Designing a minibinder against the universal stress protein UspA

A tryptophan on one of the target's helices offered a binder both a broad ring to lie against and a ring nitrogen to hydrogen bond with. It belonged to a largely nonpolar site, edged by charged residues, on the universal stress protein UspA from Methanomicrobia. All structures here were computed, and every statement about binding was a prediction drawn from a modeled interface, with nothing measured.

The target sequence, possibly one domain of the protein: MTVALTGQEGKTLGFLLRGRLTEADYTEVLLPALDAAIDQHEEIRVLLQVKDFEGWTVGGAWEDLTNWPKWRQIERMAVVTDESWDTVMTWMMKVFAGLTDMDLQFFREERLAEAWDWLHRPEA

The starting minibinder, 66 residues long: SKKKEQEIINKLTIILIAEIFEAELPEVVKEARKNGKSEKHIQVAIDYVKSAVATAEVAKEELKNQ

Structure prediction before any mutation:
């Protein structure tokens, strides 16, 4: 299993992504959890913990891209990464964030607690 | 009507995202190689952008039929 829901509190969801993202990771884990939270809260916050990232299968990339309007419902995203996530991956996420109202921040894996704290702060 | 307008906006946005990816990818790859980044991770980005272009082509075709 390359994706697991690691926590849910109010409108904030946490996920652990390990390895390569598949179509099933989206259809069986990510999308059901996001849909339920969006139905309840309209806008949500996401902690994405990434370990040993290897990209997407063709089906995984297709699911990520075709469901992109759901990513628009994410008002804050904290991406907590290890060394497998480089500046090229950061560039891709920033392109999406630049076309939405998402507040996107990146944290090293040692700062997981700070990422959670930032996600739980009230709006200014 | 609002639902249809949002669907059109969503399609136009993914088309724009794909255009940005295509325009910027060569320089991003060049800079990543200059800084010694993994060719495997560079290939991940190249493949994702190909998927974004394919998604955008589907969106363009759908807009032609509306």
């Amino acid at each position: 299993m390359t994706v697991a829901l690691t926590g849910q509190e109010g409108k904030t969801l946490g996920f652990l992504l390990r390895g390569r993202l598949t179509e099933a990771d989206y259809t069986e884990v990510l999308l059901p959890a996001l849909d339920a939270a969006i139905d309840q809260h309209e806008e949500i916050r996401v902690l994405l913990q990434v370990k040993d990232f290897e990209g997407w299968t063709v089906g995984g990339a297709w699911e990520d891209l075709t469901n992109w309007p759901k990513w628009r419902q994410i008002e804050r995203m904290a991406v907590v990464t290890d060394e497998s996530w480089d500046t090229v991956m950061t560039w891709m996420m920033k392109v999406f964030a630049g076309l939405t109202d998402m507040d996107l921040q990146f944290f090293r894996e040692e700062r997981l607690a700070e990422a959670w704290d930032w996600l739980h702060r009230p709006e200014a | 009507s609002k639902k249809k307008e949002q669907e059109i906006i969503n399609k136009l946005t993914i088309i724009l995202i794909a255009e940005i990816f295509e325009a910027e990818l060569p320089e991003v790859v060049k800079e990543a190689r200059k800084n010694g980044k993994s060719e495997k991770h560079i290939q991940v980005a190249i493949d994702y952008v190909k998927s974004a272009v394919a998604t955008a082509e589907v969106a363009k075709e759908e807009l032609k039929n509306q």

The binder laid two helices across the site. The first met that tryptophan, the target's Trp91, along with Trp68 and the patch formed by Met92, Val95, Phe96 and Leu99. The second ran from the target's Asp86 loop past Trp56 to Leu65 and Trp62. Each round made replacements in the binder and was compared with the baseline, the best design up to that point.

The first round changed lysine 37 to alanine, and predicted affinity increased. In the loop between the binder's helices, the lysine had only grazed the target's Asp86 and Thr87. Alanine rested against Asp86, and the binder's neighboring Ser38 gained a backbone hydrogen bond to the same residue. A short side chain probably let the loop settle closer. Ala37 entered the baseline.

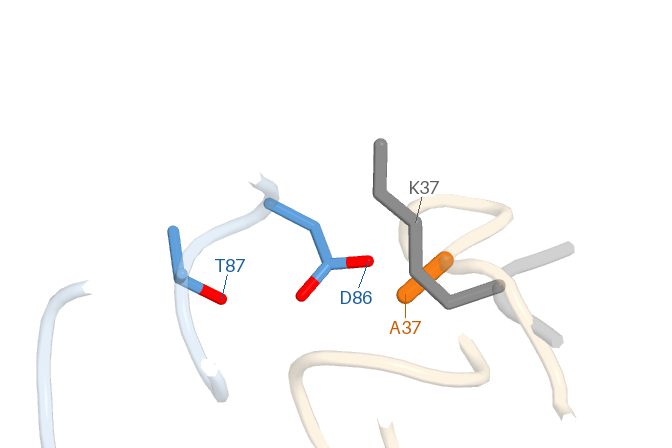
Lysine 37 to alanine beside the target's Asp86 and Thr87, with the old side chain gray, the new one orange and target residues blue. Throughout, dashed lines are the polar contacts of just the one model drawn; the text follows the consensus of the predictions, so the two can differ.

Replacing histidine 41 with asparagine, on the second helix, was expected to enhance affinity further. Histidine had hydrogen bonded to the target's Glu83 and Asp86. Asparagine kept the Asp86 bond and the packing against Asp86 and Met89, but exchanged Glu83 for the backbone of Ser84. The compact amide seemed a better fit to this loop, even though the binder's Ser38 lost its new bond. Asn41 was carried forward.

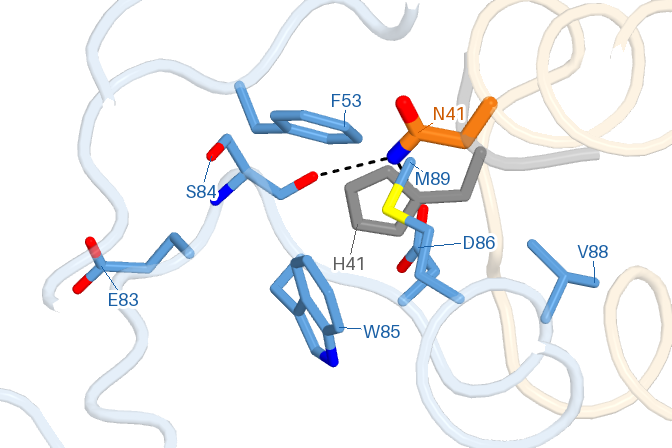
Histidine 41 to asparagine, with the target's Glu83, Ser84, Asp86 and Met89.

Round three changed asparagine 10 to aspartate and scored about level with the baseline. On the first helix, this residue kept its contacts with the target's Trp68 and Pro69, while its hydrogen bond to Arg72 became a salt bridge. Pairing charges at the edge of an interface often gains little, since water competes for both. Asn10 stayed.

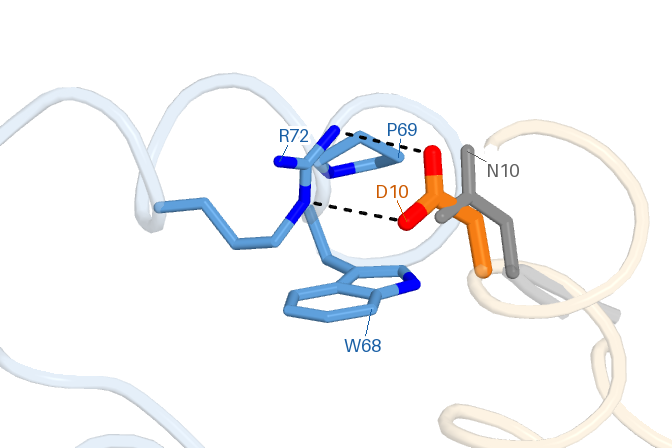
Asparagine 10 to aspartate, with the target's Trp68, Pro69 and Arg72.

With threonine 55 changed to isoleucine, predicted affinity was much the same. Both side chains lay against the target's Trp62 and Leu65. Isoleucine also reached Thr66, but the binder's Val58 lost touch with Trp62, so the gain and loss may have canceled. The baseline kept threonine.

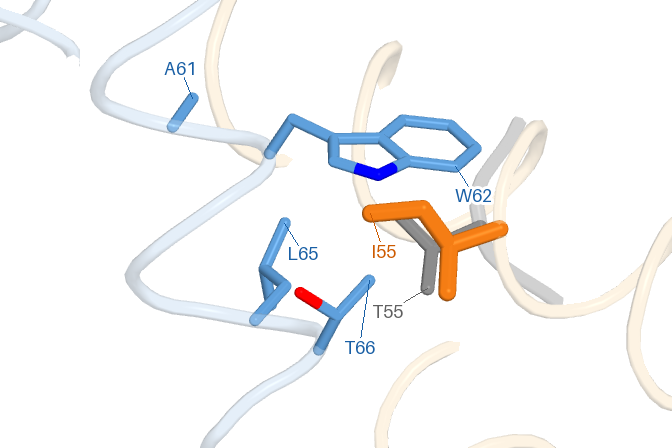
Threonine 55 to isoleucine, near the target's Trp62, Leu65 and Thr66.

Round five changed alanine 37 to lysine, and predicted affinity decreased sharply. The packing against the target's Asp86 disappeared, and lysine only brushed Thr87, forming no salt bridge with the nearby acid. Farther away, the binder's Asn10 lost Pro69 and Arg72, and its Ile14 lost Trp68. This agreed with the first round and suggested that a long side chain in the loop disturbed how the whole binder sat. Alanine remained.

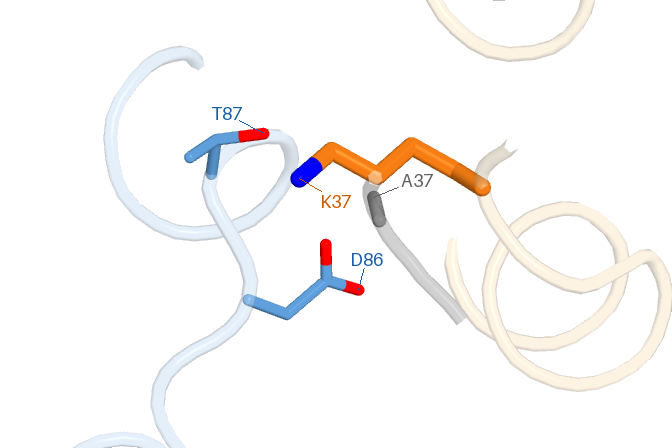
Alanine 37 to lysine, next to the target's Asp86 and Thr87.

The next round combined asparagine 10 to aspartate, asparagine 41 to glutamine and threonine 55 to isoleucine, with little change in predicted affinity. Asp10 and Ile55 again reached the target's Arg72 and Thr66, respectively. The longer Gln41 gave up the bonds to Ser84 and Asp86 and leaned on the target's Trp85, while the binder's Glu31 and Ala32 picked up Thr87. Those new contacts may have compensated, so the Asp86 bond did not appear indispensable. None of the replacements was kept.

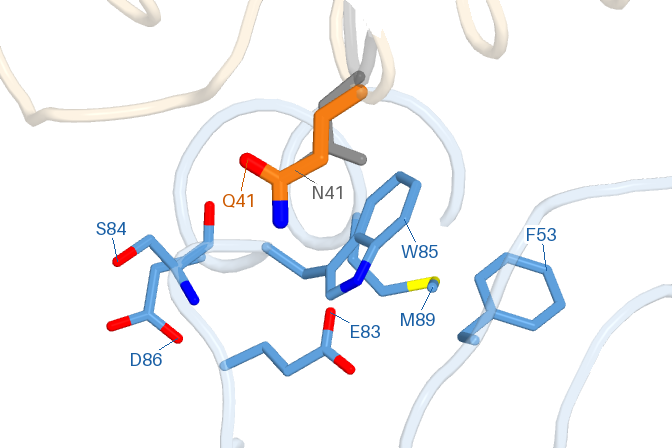
Asparagine 41 to glutamine, with the target's Ser84, Trp85, Asp86 and Met89.

Changing serine 51 to isoleucine left the design about as likely to bind, by the model. Serine had scarcely reached the target's Ala61 and Leu65, whereas isoleucine lay against both and against the target's Val58 and Trp62. The contacts did not explain why this extra nonpolar packing brought no benefit. Serine was retained.

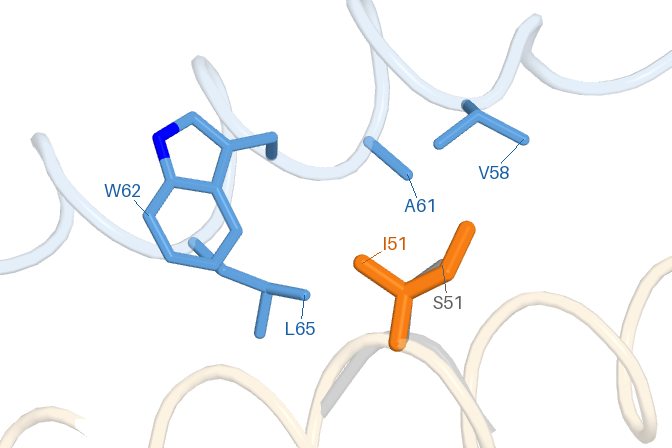
Serine 51 to isoleucine, facing the target's Val58, Ala61, Trp62 and Leu65.

In round eight, alanine 52 to glutamate scored far below the baseline. Alanine had sat directly against the target's Leu65, and with glutamate the model could not place the binder reliably. There were therefore no new contacts to interpret, but a larger, charged side chain plausibly had neither room nor a partner beside that leucine. The replacement was dropped.

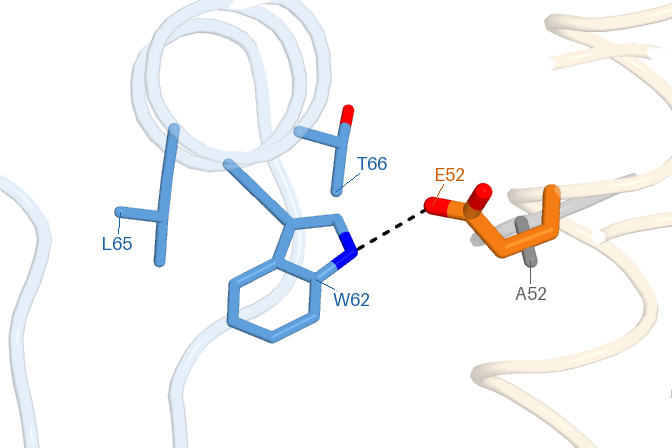
Alanine 52 to glutamate, near the target's Trp62, Leu65 and Thr66.

Valine 28 to aspartate was expected to reduce affinity greatly. From the first helix, valine had covered the target's Val88 and Trp91. Aspartate hydrogen bonded to Trp91 but left Val88, and the binder shifted, losing contacts with the target's Trp68, Arg72 and Met89. The new bond apparently could not repay the cost of putting a charge on a nonpolar surface. Val28 stayed in place.

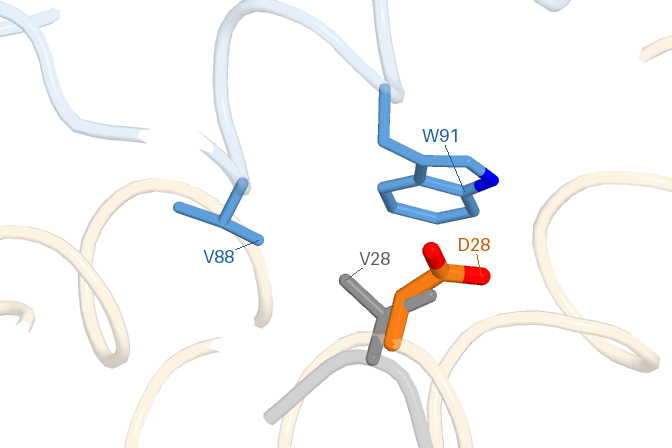
Valine 28 to aspartate, against the target's Val88 and Trp91.

Round ten brought together isoleucine 9 to arginine, alanine 37 to serine and lysine 40 to methionine, and predicted affinity held about steady. Ile9 had been marginally in contact with the target's Arg72, and arginine found no lasting partner. Ser37 hydrogen bonded to the target's Asp86, and Met40 lay against Glu54, which lysine had hardly reached. The result was consistent with a need for something small at position 37, although no replacement was isolated. The baseline was unchanged.

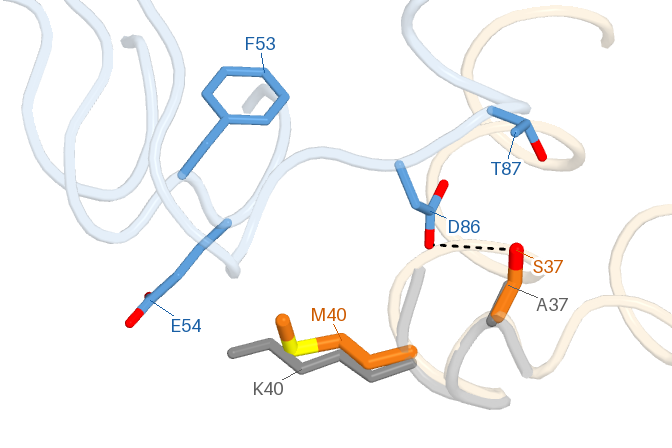
Alanine 37 to serine and lysine 40 to methionine, with the target's Glu54, Asp86 and Thr87.

Exchanging valine 44 for methionine made no appreciable difference to predicted affinity. On the second helix, valine had rested on the target's Gly55, Trp56 and Met89. Methionine reached Glu54 but left Trp56, apparently an even trade, and was not adopted.

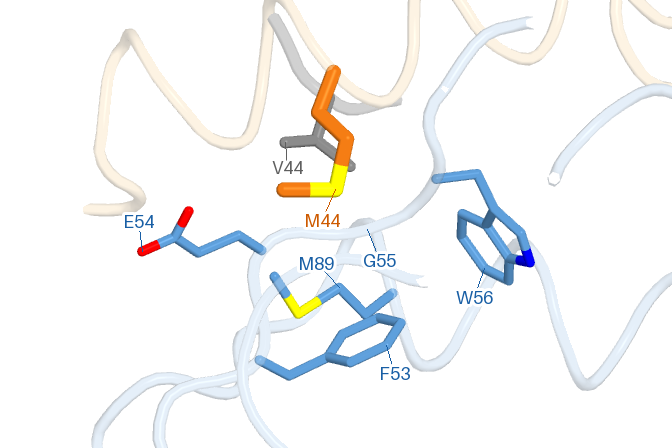
Valine 44 to methionine, with the target's Glu54, Gly55, Trp56 and Met89.

Glutamine 6 to aspartate also scored close to the baseline. Near the start of the first helix, glutamine had only skimmed the target's Arg72. The shorter aspartate made no consistent contact, probably lying too far away to pair with the arginine. Gln6 remained.

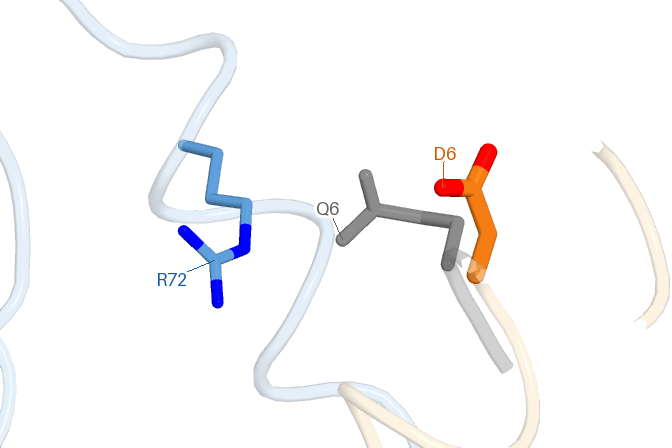
Glutamine 6 to aspartate, near the target's Arg72.

Round thirteen changed phenylalanine 21 to glutamine, and predicted affinity was lower. The ring had been nested among the target's Trp91, Met92, Val95 and Phe96. Glutamine still touched Trp91 and Val95 and hydrogen bonded to the backbone of Met92, but it no longer met Phe96. A polar amide was probably a poor filling for this hydrophobic pocket, and the baseline kept phenylalanine.

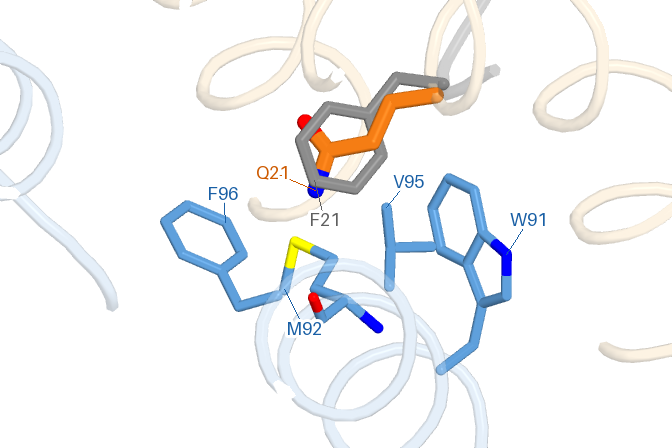
Phenylalanine 21 to glutamine, among the target's Trp91, Met92, Val95 and Phe96.

The following round joined asparagine 10 to aspartate, phenylalanine 21 to methionine and alanine 59 to leucine, and the design was more likely to bind, by the model. Asp10 formed its salt bridge with the target's Arg72 and hydrogen bonded to Trp68. Met21, flexible but still nonpolar, kept all the partners the ring had held. Position 59 had no steady contact with the target before or after. The binder's Gln6 also came to rest on Arg72, and its Ile14 on Leu65 and Thr66. Asp10 alone had been neutral, but the other replacements were never tried singly, so the credit could not be divided. All three entered the baseline.

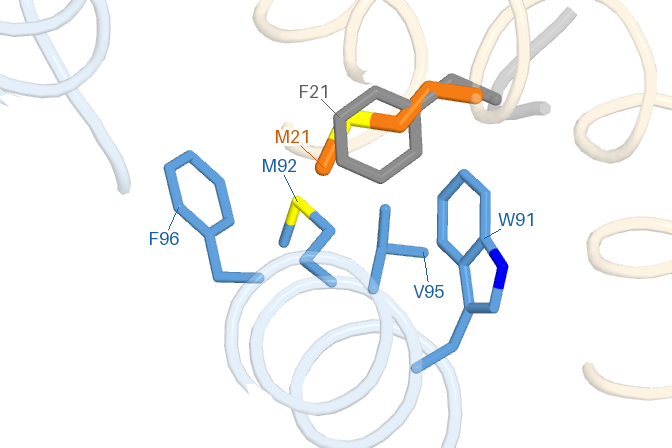
Phenylalanine 21 to methionine, among the target's Trp91, Met92, Val95 and Phe96.

Against this new baseline, valine 44 to isoleucine left predicted affinity essentially unchanged. Isoleucine kept the target's Gly55 and Trp56 and gained Glu54, but lost Met89. As with methionine, extra bulk seemed only to move the contacts around. Valine was kept.

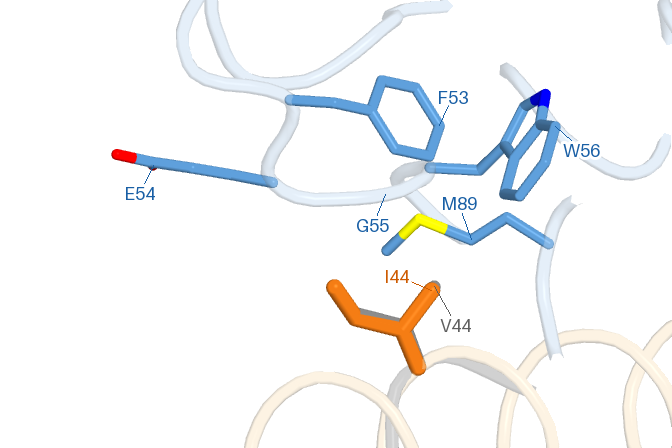
Valine 44 to isoleucine, with the target's Glu54, Gly55, Trp56 and Met89.

Predicted affinity decreased in round sixteen, which changed asparagine 41 to lysine. Lysine formed a salt bridge with the target's Glu83 but abandoned Ser84, Asp86 and Met89, and the binder's Asp10 lost its bond to Trp68. Glutamine had also left those loop contacts, but in a design that gained packing nearby. Here the salt bridge seemed too little compensation, and Asn41 stayed.

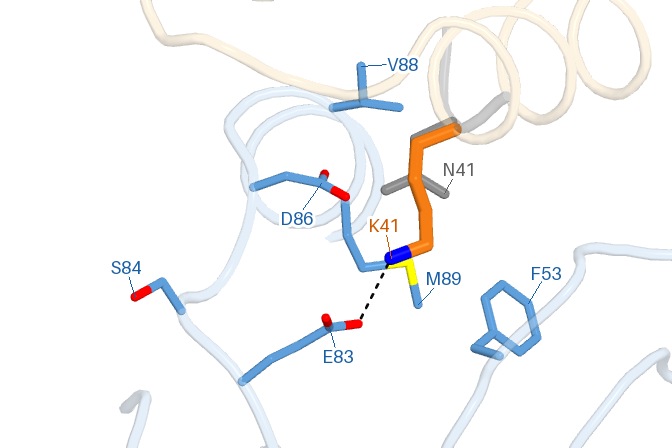
Asparagine 41 to lysine, with the target's Glu83, Ser84, Asp86 and Met89.

Together, methionine 21 to phenylalanine, glutamate 24 to aspartate and asparagine 41 to histidine scored below the baseline. Phe21 met the same target residues as methionine. The shorter Asp24 still touched the target's Trp91 but lost the hydrogen bond to it, and His41 exchanged the Ser84 backbone for Glu83. The binder's Ala45 and Val49 also lost Val88 and Trp91, respectively. Histidine had already ranked behind asparagine, so it may have contributed, but the loss could not be assigned to any one replacement. The set was discarded.

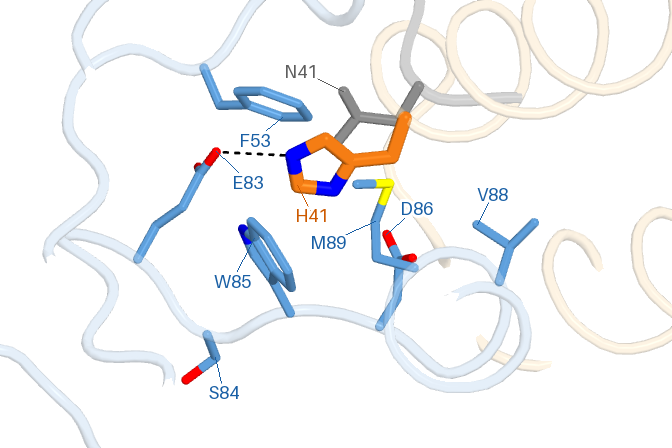
Asparagine 41 to histidine, with the target's Glu83, Ser84, Asp86 and Met89.

Round eighteen combined alanine 32 to glycine, valine 44 to serine and tyrosine 48 to phenylalanine, and was expected to reduce affinity. Position 32 stayed at the fringe of the target's Thr87 and Val88, though glycine tends to weaken a helix. Ser44 traded valine's packing for a hydrogen bond to the backbone of the target's Glu54. Phe48 preserved the ring's packing but, lacking a hydroxyl, lost the bond to the target's Asp64. Any of these could have mattered, and none was carried forward.

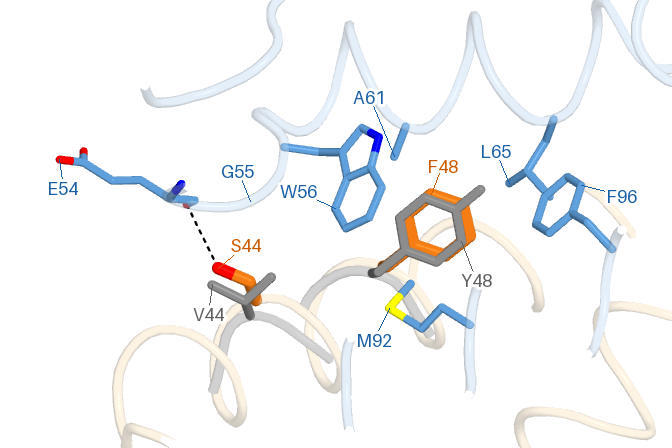
Tyrosine 48 to phenylalanine and valine 44 to serine, with the target's Glu54, Gly55, Trp56, Ala61, Leu65, Met92 and Phe96.

When tyrosine 48 was changed to glutamine, predicted affinity was far lower. Tyrosine had spanned the target's Trp56, Ala61, Asp64, Leu65, Met92 and Phe96. Of these, glutamine retained only Trp56 and Met92. It hydrogen bonded to the target's Trp62, which now also met the binder's Ile14, Ile17 and Met21. That rearrangement evidently did not make up for an aromatic ring at the center of the site. Tyr48 was retained.

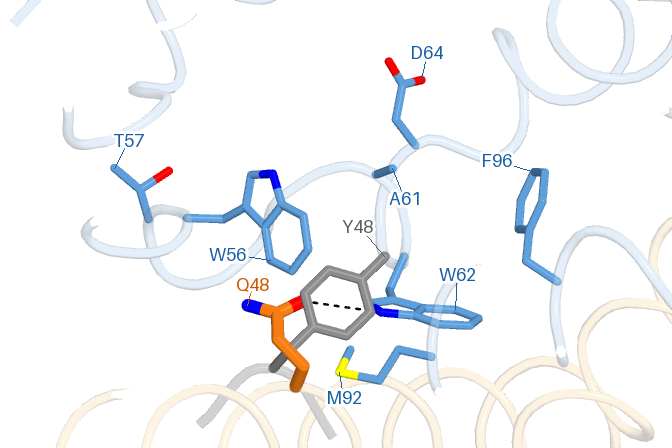
Tyrosine 48 to glutamine, with the target's Trp56, Ala61, Trp62, Asp64, Met92 and Phe96.

The best design was the one from round fourteen, carrying Asp10, Met21, Ala37, Asn41 and Leu59. Its predicted affinity was far higher than that of the starting design, and its interface was modeled with confidence.

Its sequence: SKKKEQEIIDKLTIILIAEIMEAELPEVVKEARKNGASEKNIQVAIDYVKSAVATAEVLKEELKNQ

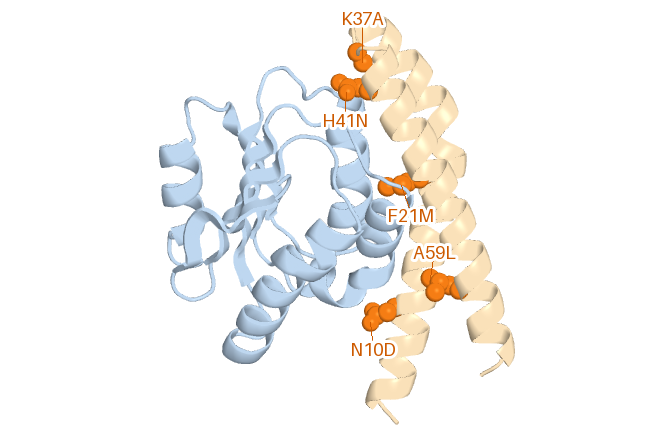
The whole final complex, with the target pale blue, the binder pale orange and the side chains that differ from the start as orange spheres.

The predictions favored a binder that covered the target's nonpolar center with nonpolar side chains. On the second helix, that meant tyrosine at position 48, with its ring between the target's Trp56, Leu65 and Phe96 and its hydroxyl at Asp64. It also meant alanine at 52 against Leu65, and valine or a somewhat larger hydrophobic residue at 44. On the first helix, methionine or phenylalanine at 21 filled the pocket by the target's Met92 and Phe96, and valine at 28 covered Val88 and Trp91. The binder's Glu24 bonded to Trp91 and its Ile14 and Ile17 lay against Trp68, though none was tested alone.

At the edges, the predictions favored a small residue at binder position 37 and asparagine at 41 beside the target's Asp86 loop, and accepted either asparagine or aspartate at 10 beside Arg72. Added bulk at 44, 51 or 55 brought no predicted gain. The replacements to avoid, by the model, were lysine at 37 or 41, an acid at 28 or 52, and glutamine at 21 or 48. A new hydrogen bond or salt bridge was generally not worth the packing given up to make it.